Mutations in a minibinder against a DUF3828 domain-containing protein

The target was a DUF3828 domain-containing protein from the Telluria group.

Target sequence: MKRAIPTIVLLSALAANAATQIDSAGELSKPNACTASNKAALRAQLSKSPAADEVWRLTELLLCGARTPANSAYLRSHMPAKITVSNSDTGSEDQTSTVKVDAQLIDTLLGAGEARDAELRDEGNDIVLQYWPNEACVNGRTLRYTKGKWRIVAISDACD

Starting binder sequence: MRKKITLEKFAKGTSPLGKILIKKGVVTKEDFKEAMKKTVEVFPRSSAKIKFAYLAFNLRKASPKVSKYLEDEKLVKKVIENIEKAYNQ

The predicted pose of the binder on its target:
Amino acid sequence: MKRAIPTIVLLSALAANAATQIDSAGELSKPNACTASNKAALRAQLSKSPAADEVWRLTELLLCGARTPANSAYLRSHMPAKITVSNSDTGSEDQTSTVKVDAQLIDTLLGAGEARDAELRDEGNDIVLQYWPNEACVNGRTLRYTKGKWRIVAISDACD
Amino acid sequence: MRKKITLEKFAKGTSPLGKILIKKGVVTKEDFKEAMKKTVEVFPRSSAKIKFAYLAFNLRKASPKVSKYLEDEKLVKKVIENIEKAYNQ
Repeated sequence: MKRAIPTIVLLSALAANAATQIDSAGELSKPNACTASNKAALRAQLSKSPAADEVWRLTELLLCGARTPANSAYLRSHMPAKITVSNSDTGSEDQTSTVKVDAQLIDTLLGAGEARDAELRDEGNDIVLQYWPNEACVNGRTLRYTKGKWRIVAISDACD
Repeated sequence: MRKKITLEKFAKGTSPLGKILIKKGVVTKEDFKEAMKKTVEVFPRSSAKIKFAYLAFNLRKASPKVSKYLEDEKLVKKVIENIEKAYNQ
């Protein structure tokens, strides 16, 4: 059973005050989805998912994963040979294509700790990760659970 | 470098969405204002499309029922255009 009291409510109360934090120079700190506390909050949203540790590791790598051979191999082992790639704007029709998964694509998917903020949405057999790597982009990653395993099946980047 | 949008201009641009969500009881006026404040604080210089996506995220945190209203493509396009117009004033 998916938790009906969303971790979102707790996160929104706590996260609403995160935007008022001031760094040591007196300026508002830039948000970072990859702090220990923010990762813990995202992980908690996945705690009732099937194979929760697996989907969390994929999510963590997509947001925060360093570009290492081990991380690349993990992503590749959770992807089909070809994946749907789309460019999407809010409110406009997607332009989609199918591309082969290769090492270059995998390197672009490892987030390297740059994500400012992230949202997880439960869409049935899918979990959609949406995140902001910078002020110019919003990215989507679709994770699908089939036959006991999570796979990355679609990506979308919408940049200025 | 893109100029920072003010909360007042962002509120003017997002007003069509705010009116609908508040009238239908999906979010309170305070929830909508808080979501706008956070969006302007976190992404003050991003494009209207990026700001809208972040506003939508903050609104879904207040009420998951928001997602239904964001399926209205004409409304979403209008709001993004209004944010662009407000940005340029």

None of these binders was made or assayed, so every structure and binding effect described is computed rather than measured.

The first mutant carried Tyr54Trp, in helix 3 of the binder. The tyrosine hydrogen-bonded to target Asp117 and lay against both that residue and Trp132. The mutant came out far behind the start in the prediction. It could not be placed reliably on the target, perhaps because the larger indole, which has no hydroxyl, could not reproduce the fit of tyrosine.

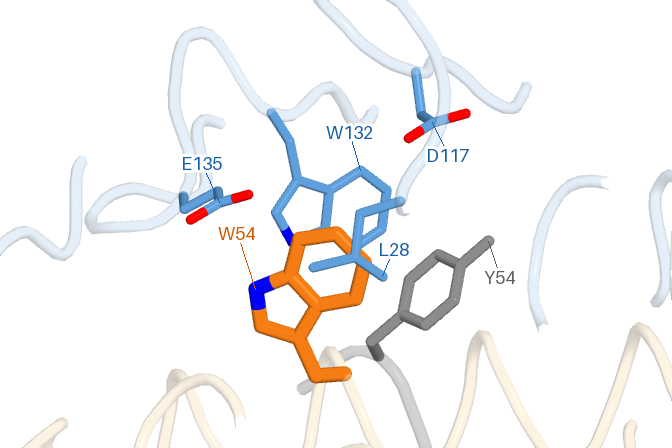
Tyr54Trp, with the old side chain in gray, the new one in orange, and target Leu28, Asp117, Trp132 and Glu135 in blue. Each close-up shows one of several predicted models, with close polar atoms joined by dashes; only those that persist from model to model count as bonds in the text.

Arg60Phe replaced a helix 3 arginine that formed a salt bridge with target Glu119 and rested against target Arg121, despite their like charges. Predicted binding was greatly reduced. No dependable model of the complex emerged, but a likely cause was that phenylalanine has no charge to pair with the glutamate.

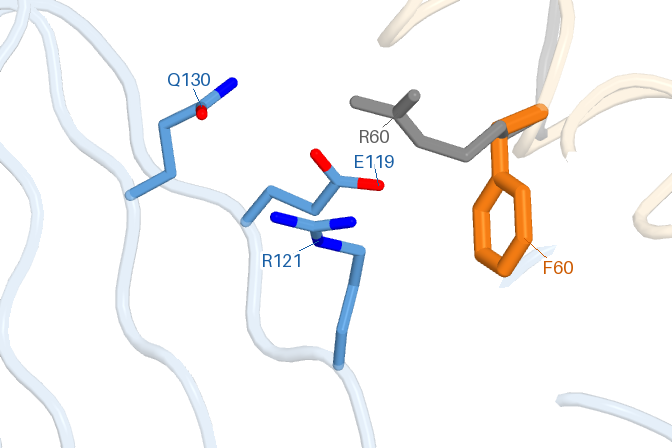
Arg60Phe, overlaid on the earlier design's pose, with target Glu119, Arg121 and Gln130.

Near the binder's amino terminus, Arg2Ala shortened a loop residue that only grazed target Asp160. Predicted binding was essentially unchanged, and the mutation was not kept. The alanine made no lasting contact. The binder shifted, gaining a backbone hydrogen bond from its Arg45 to target Glu135 and a salt bridge from its Lys49 to target Asp94, while its Ala53 drew away from target Trp132. These changes may have offset one another.

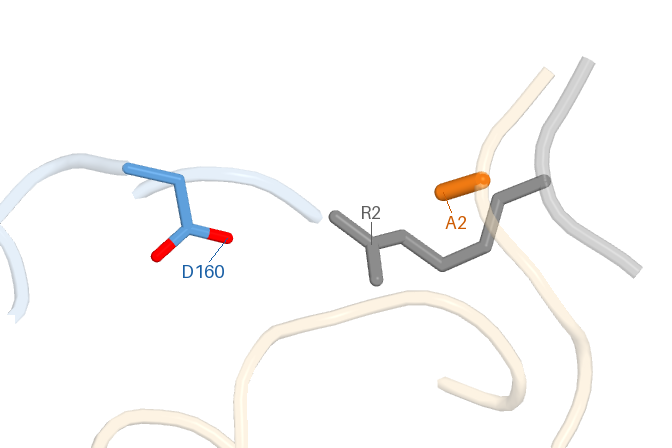
Arg2Ala, shown with target Asp160.

Phe52Leu altered a helix 3 residue that had no persistent contact with the target. This mutant ranked about level with the start and was set aside. Leucine did not engage the target either, which probably explains the indifference. The binder again shifted, gaining the backbone hydrogen bond from Arg45 to target Glu135 and losing the packing of Ala53 against target Trp132.

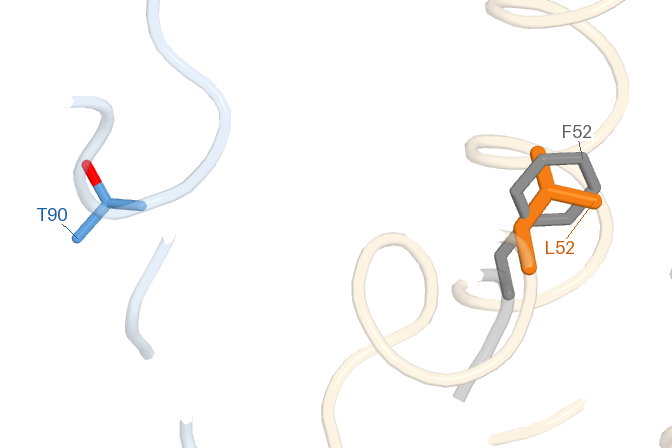
Phe52Leu, shown with target Thr90.

Arg60Tyr put a phenol ring in place of the binder arginine paired with target Glu119. The calculation strongly disfavored it and gave no trustworthy binding arrangement. A hydroxyl can donate a hydrogen bond to a carboxylate, but here it was apparently no substitute for a positive charge.

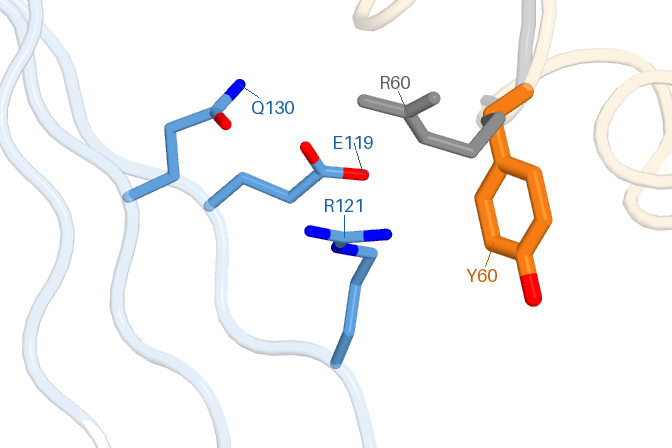
Arg60Tyr, overlaid on the earlier design's pose, with target Glu119, Arg121 and Gln130.

In the binder loop between helices 2 and 3, Ser46Leu enlarged a residue that lightly touched target Glu135. The mutant ranked far worse than the start. Its position on the target was uncertain, and so faint an original contact does not explain the loss. A bulky, nonpolar side chain may have been hard to accommodate beside the target's acidic loop.

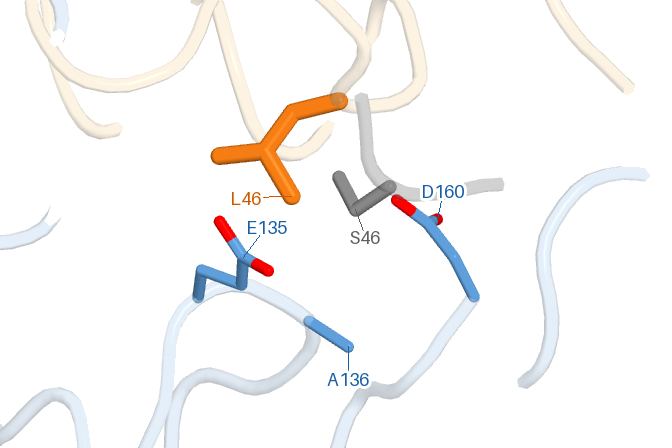
Ser46Leu, shown with target Glu135, Ala136 and Asp160.

Tyr54Val exchanged the binder ring that met target Asp117 and Trp132 for a short, branched side chain. This was computed to be highly unfavorable, and the start remained the best design so far. The complex could not be modelled with confidence. Presumably valine lacked both the reach to cover the tryptophan and a polar group for the aspartate.

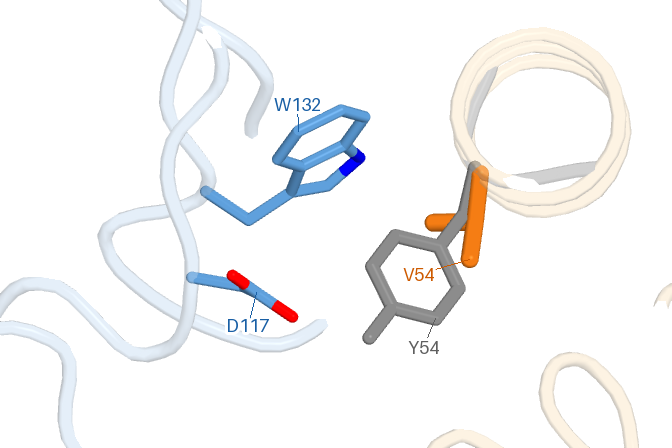
Tyr54Val, overlaid on the earlier design's pose, with target Asp117 and Trp132.

Asn58Gln added a methylene group to a helix 3 residue that had no stable contact with the target. Predicted binding was improved, and this mutant became the best design so far. The glutamine just reached target Asp117, and the binder moved so that its Phe57 packed against target Ala118. The benefit may have come more from this reseating than from the glutamine's own light touch.

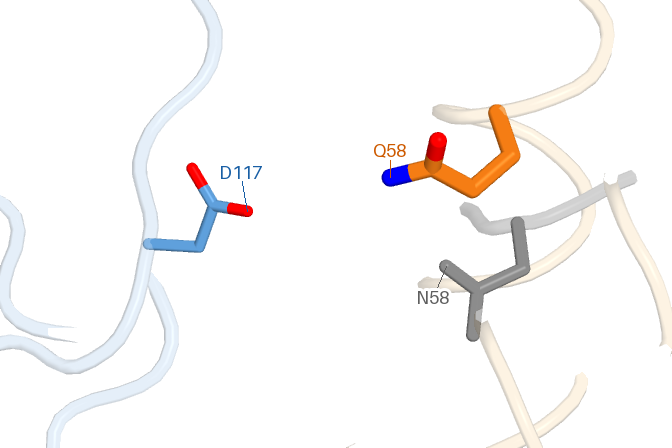
Asn58Gln, shown with target Asp117.

On the Gln58 background, Tyr54His placed a smaller aromatic ring at the binder position contacting target Asp117 and Trp132. It came out far behind in the prediction. Histidine nevertheless kept the hydrogen bond to the aspartate and packed against both residues, although binder Ala53 lost its packing on target Trp132. The contacts hardly account for so large a drop, which suggests that the exact size and geometry of tyrosine mattered.

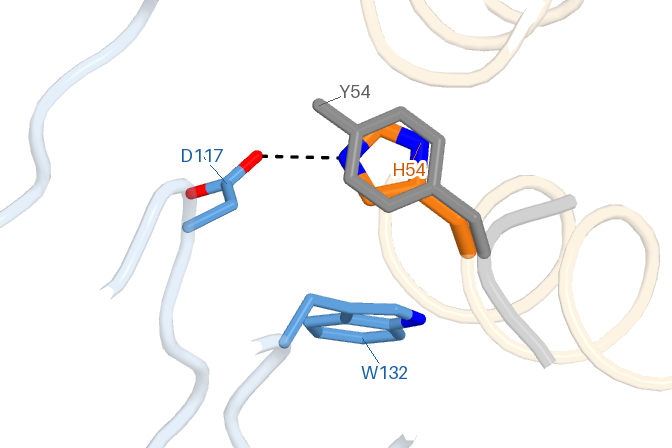
Tyr54His, shown with target Asp117 and Trp132.

Met1Asn changed the binder's first residue, which had no consistent target contact in the Gln58 design. The calculation was neutral on the exchange, and methionine stayed. Asparagine found no steady partner either, as might be expected at a loose chain end.

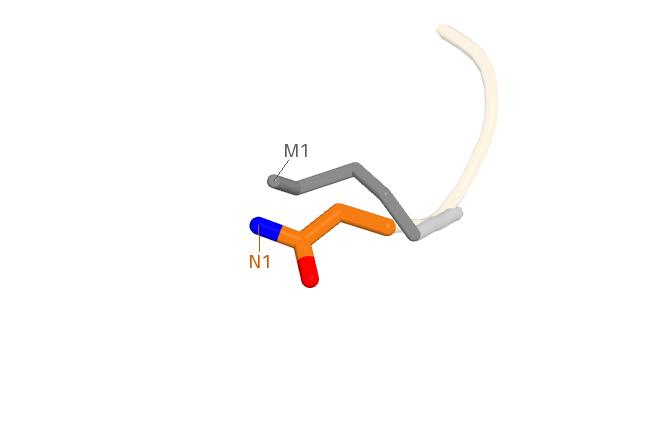
Met1Asn, with the old binder overlaid on the new pose and no target residue near enough to draw.

Arg60Tyr was then tried in the Gln58 design, where the arginine still paired with target Glu119 and lay against target Arg121. Once more, predicted binding fell sharply. No reliable placement was found, suggesting that the reseated binder still depended on the salt bridge.

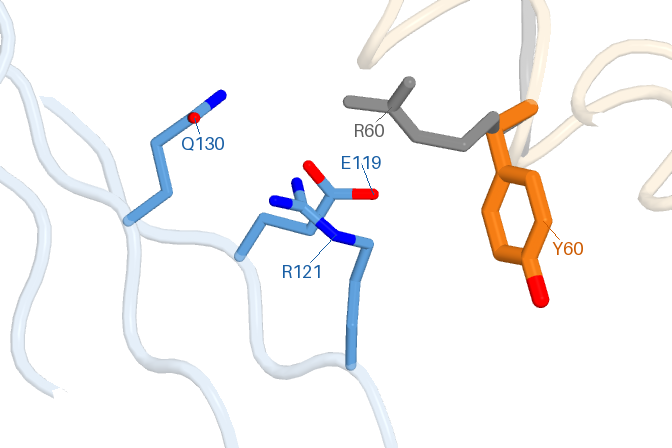
Arg60Tyr, superimposed on the earlier design's pose, beside target Glu119, Arg121 and Gln130.

Phe43Leu changed a binder loop residue, just after helix 2, whose ring lay against target Arg116, Trp132 and Glu135. The mutant was favored by the calculation over the best design so far, and Leu43 was carried forward with Gln58. Leucine kept the contacts with Trp132 and Glu135 but not Arg116. Binder Val42 gained a backbone hydrogen bond to target Arg116, while target Glu135 gained packing from binder Pro44 and a backbone hydrogen bond from binder Arg45. Binder Ser47 lost a backbone hydrogen bond to target Asp160, and binder Ala53 its packing on target Trp132. The smaller side chain plausibly let the start of the loop settle closer to the target.

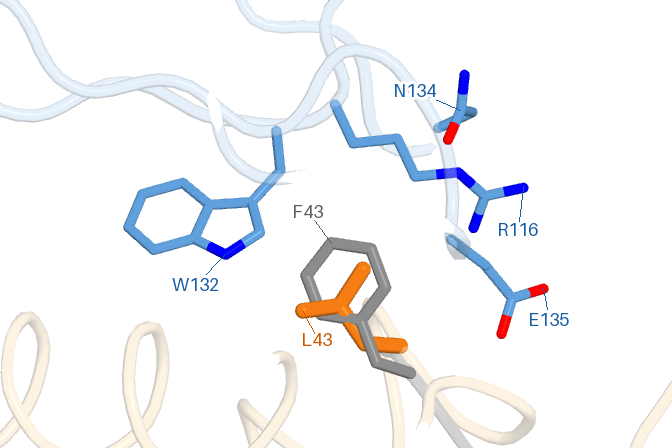
Phe43Leu, shown with target Arg116, Trp132, Asn134 and Glu135.

Tyr54Arg introduced a positive charge where the binder's tyrosine hydrogen-bonded to target Asp117 and leaned on Trp132. It ranked far worse than the best design so far. Arginine did form a salt bridge with the aspartate and pack against the tryptophan, but the binder shifted. Its Phe57 gained contact with target Leu120, while its Val42 and Ser46 lost backbone hydrogen bonds to target Arg116 and Glu135, respectively, and its Pro44 left Glu135. The new charge pair seemingly could not replace the fit of tyrosine.

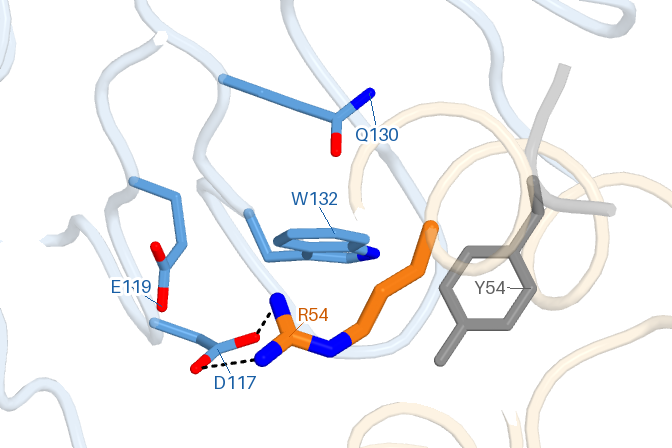
Tyr54Arg, shown with target Asp117, Glu119, Gln130 and Trp132.

Ala53Ser added a hydroxyl to a helix 3 residue that by now only brushed target Gln130 and Trp132. The mutant came out ahead in the prediction, so Ser53 joined Leu43 and Gln58 in the best design so far. Serine hydrogen-bonded to target Trp132 and packed against target Val138. Its hydroxyl probably gave the indole NH a partner while adding little bulk.

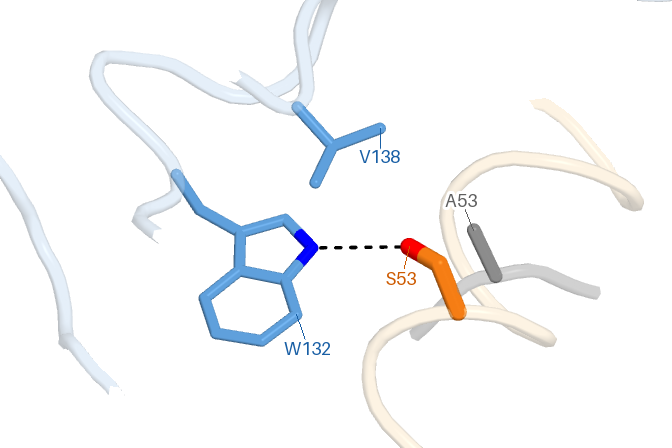
Ala53Ser, shown with target Trp132 and Val138.

Arg60Asn substituted a short, neutral amide for the binder arginine that contacted target Glu119 and Arg121. Predicted binding was reduced, and arginine was retained. Asparagine made no sustained contact, and binder Ile50 lost its packing against target Val138. As with the aromatic replacements, loss of the salt bridge was the likely cause.

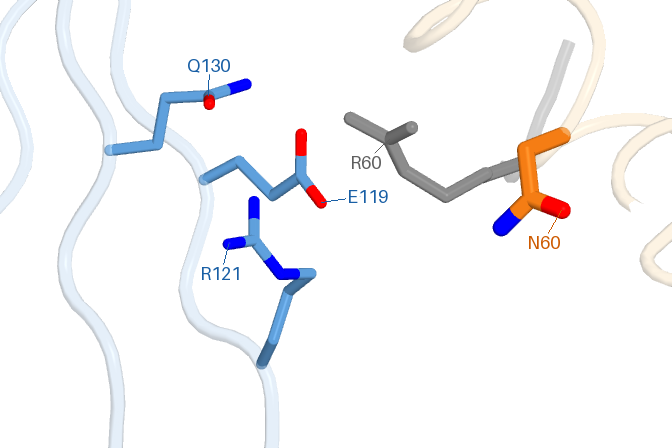
Arg60Asn, shown with target Glu119, Arg121 and Gln130.

The best design overall combined Phe43Leu, Ala53Ser and Asn58Gln. It ranked far better than the start, and its interface was predicted with confidence.

Final binder sequence: MRKKITLEKFAKGTSPLGKILIKKGVVTKEDFKEAMKKTVEVLPRSSAKIKFSYLAFQLRKASPKVSKYLEDEKLVKKVIENIEKAYNQ

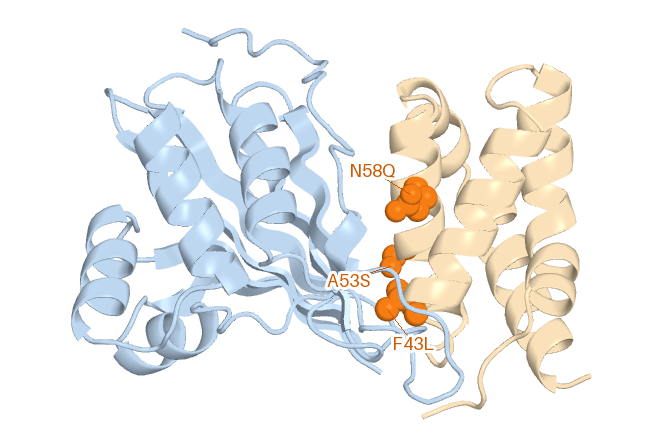
The final complex, with the target in pale blue, the binder in pale orange, and the side chains changed by Phe43Leu, Ala53Ser and Asn58Gln as orange spheres.

For this target, the predictions favored a binder that laid helix 3 across the strands around target Trp132. On that helix they preferred tyrosine at position 54, bonded to target Asp117, and the long, positive arginine at 60, paired with target Glu119. A small hydroxyl side chain at 53 suited target Trp132, and glutamine was preferred to asparagine at 58. Binder Ile50 and Phe57, never varied, supplied nonpolar packing, the former on target Ala136, Cys137 and Val138 and the latter on target Ala118, Glu119 and Trp132.

Binder residues 42 to 47 formed another patch, touching target Pro31 and hydrogen-bonding to target Arg116, Glu135 and Asp160. Here the predictions favored leucine over phenylalanine at 43 and a small, polar serine at 46. The mutations at binder positions 1, 2 and 52 mattered little, although Met1 lay against target Glu135 and Ala136 in the final model. The changes to avoid, by these calculations, were a bulky leucine at 46, a neutral residue at 60, and replacement of Tyr54, even by a residue that kept similar contacts.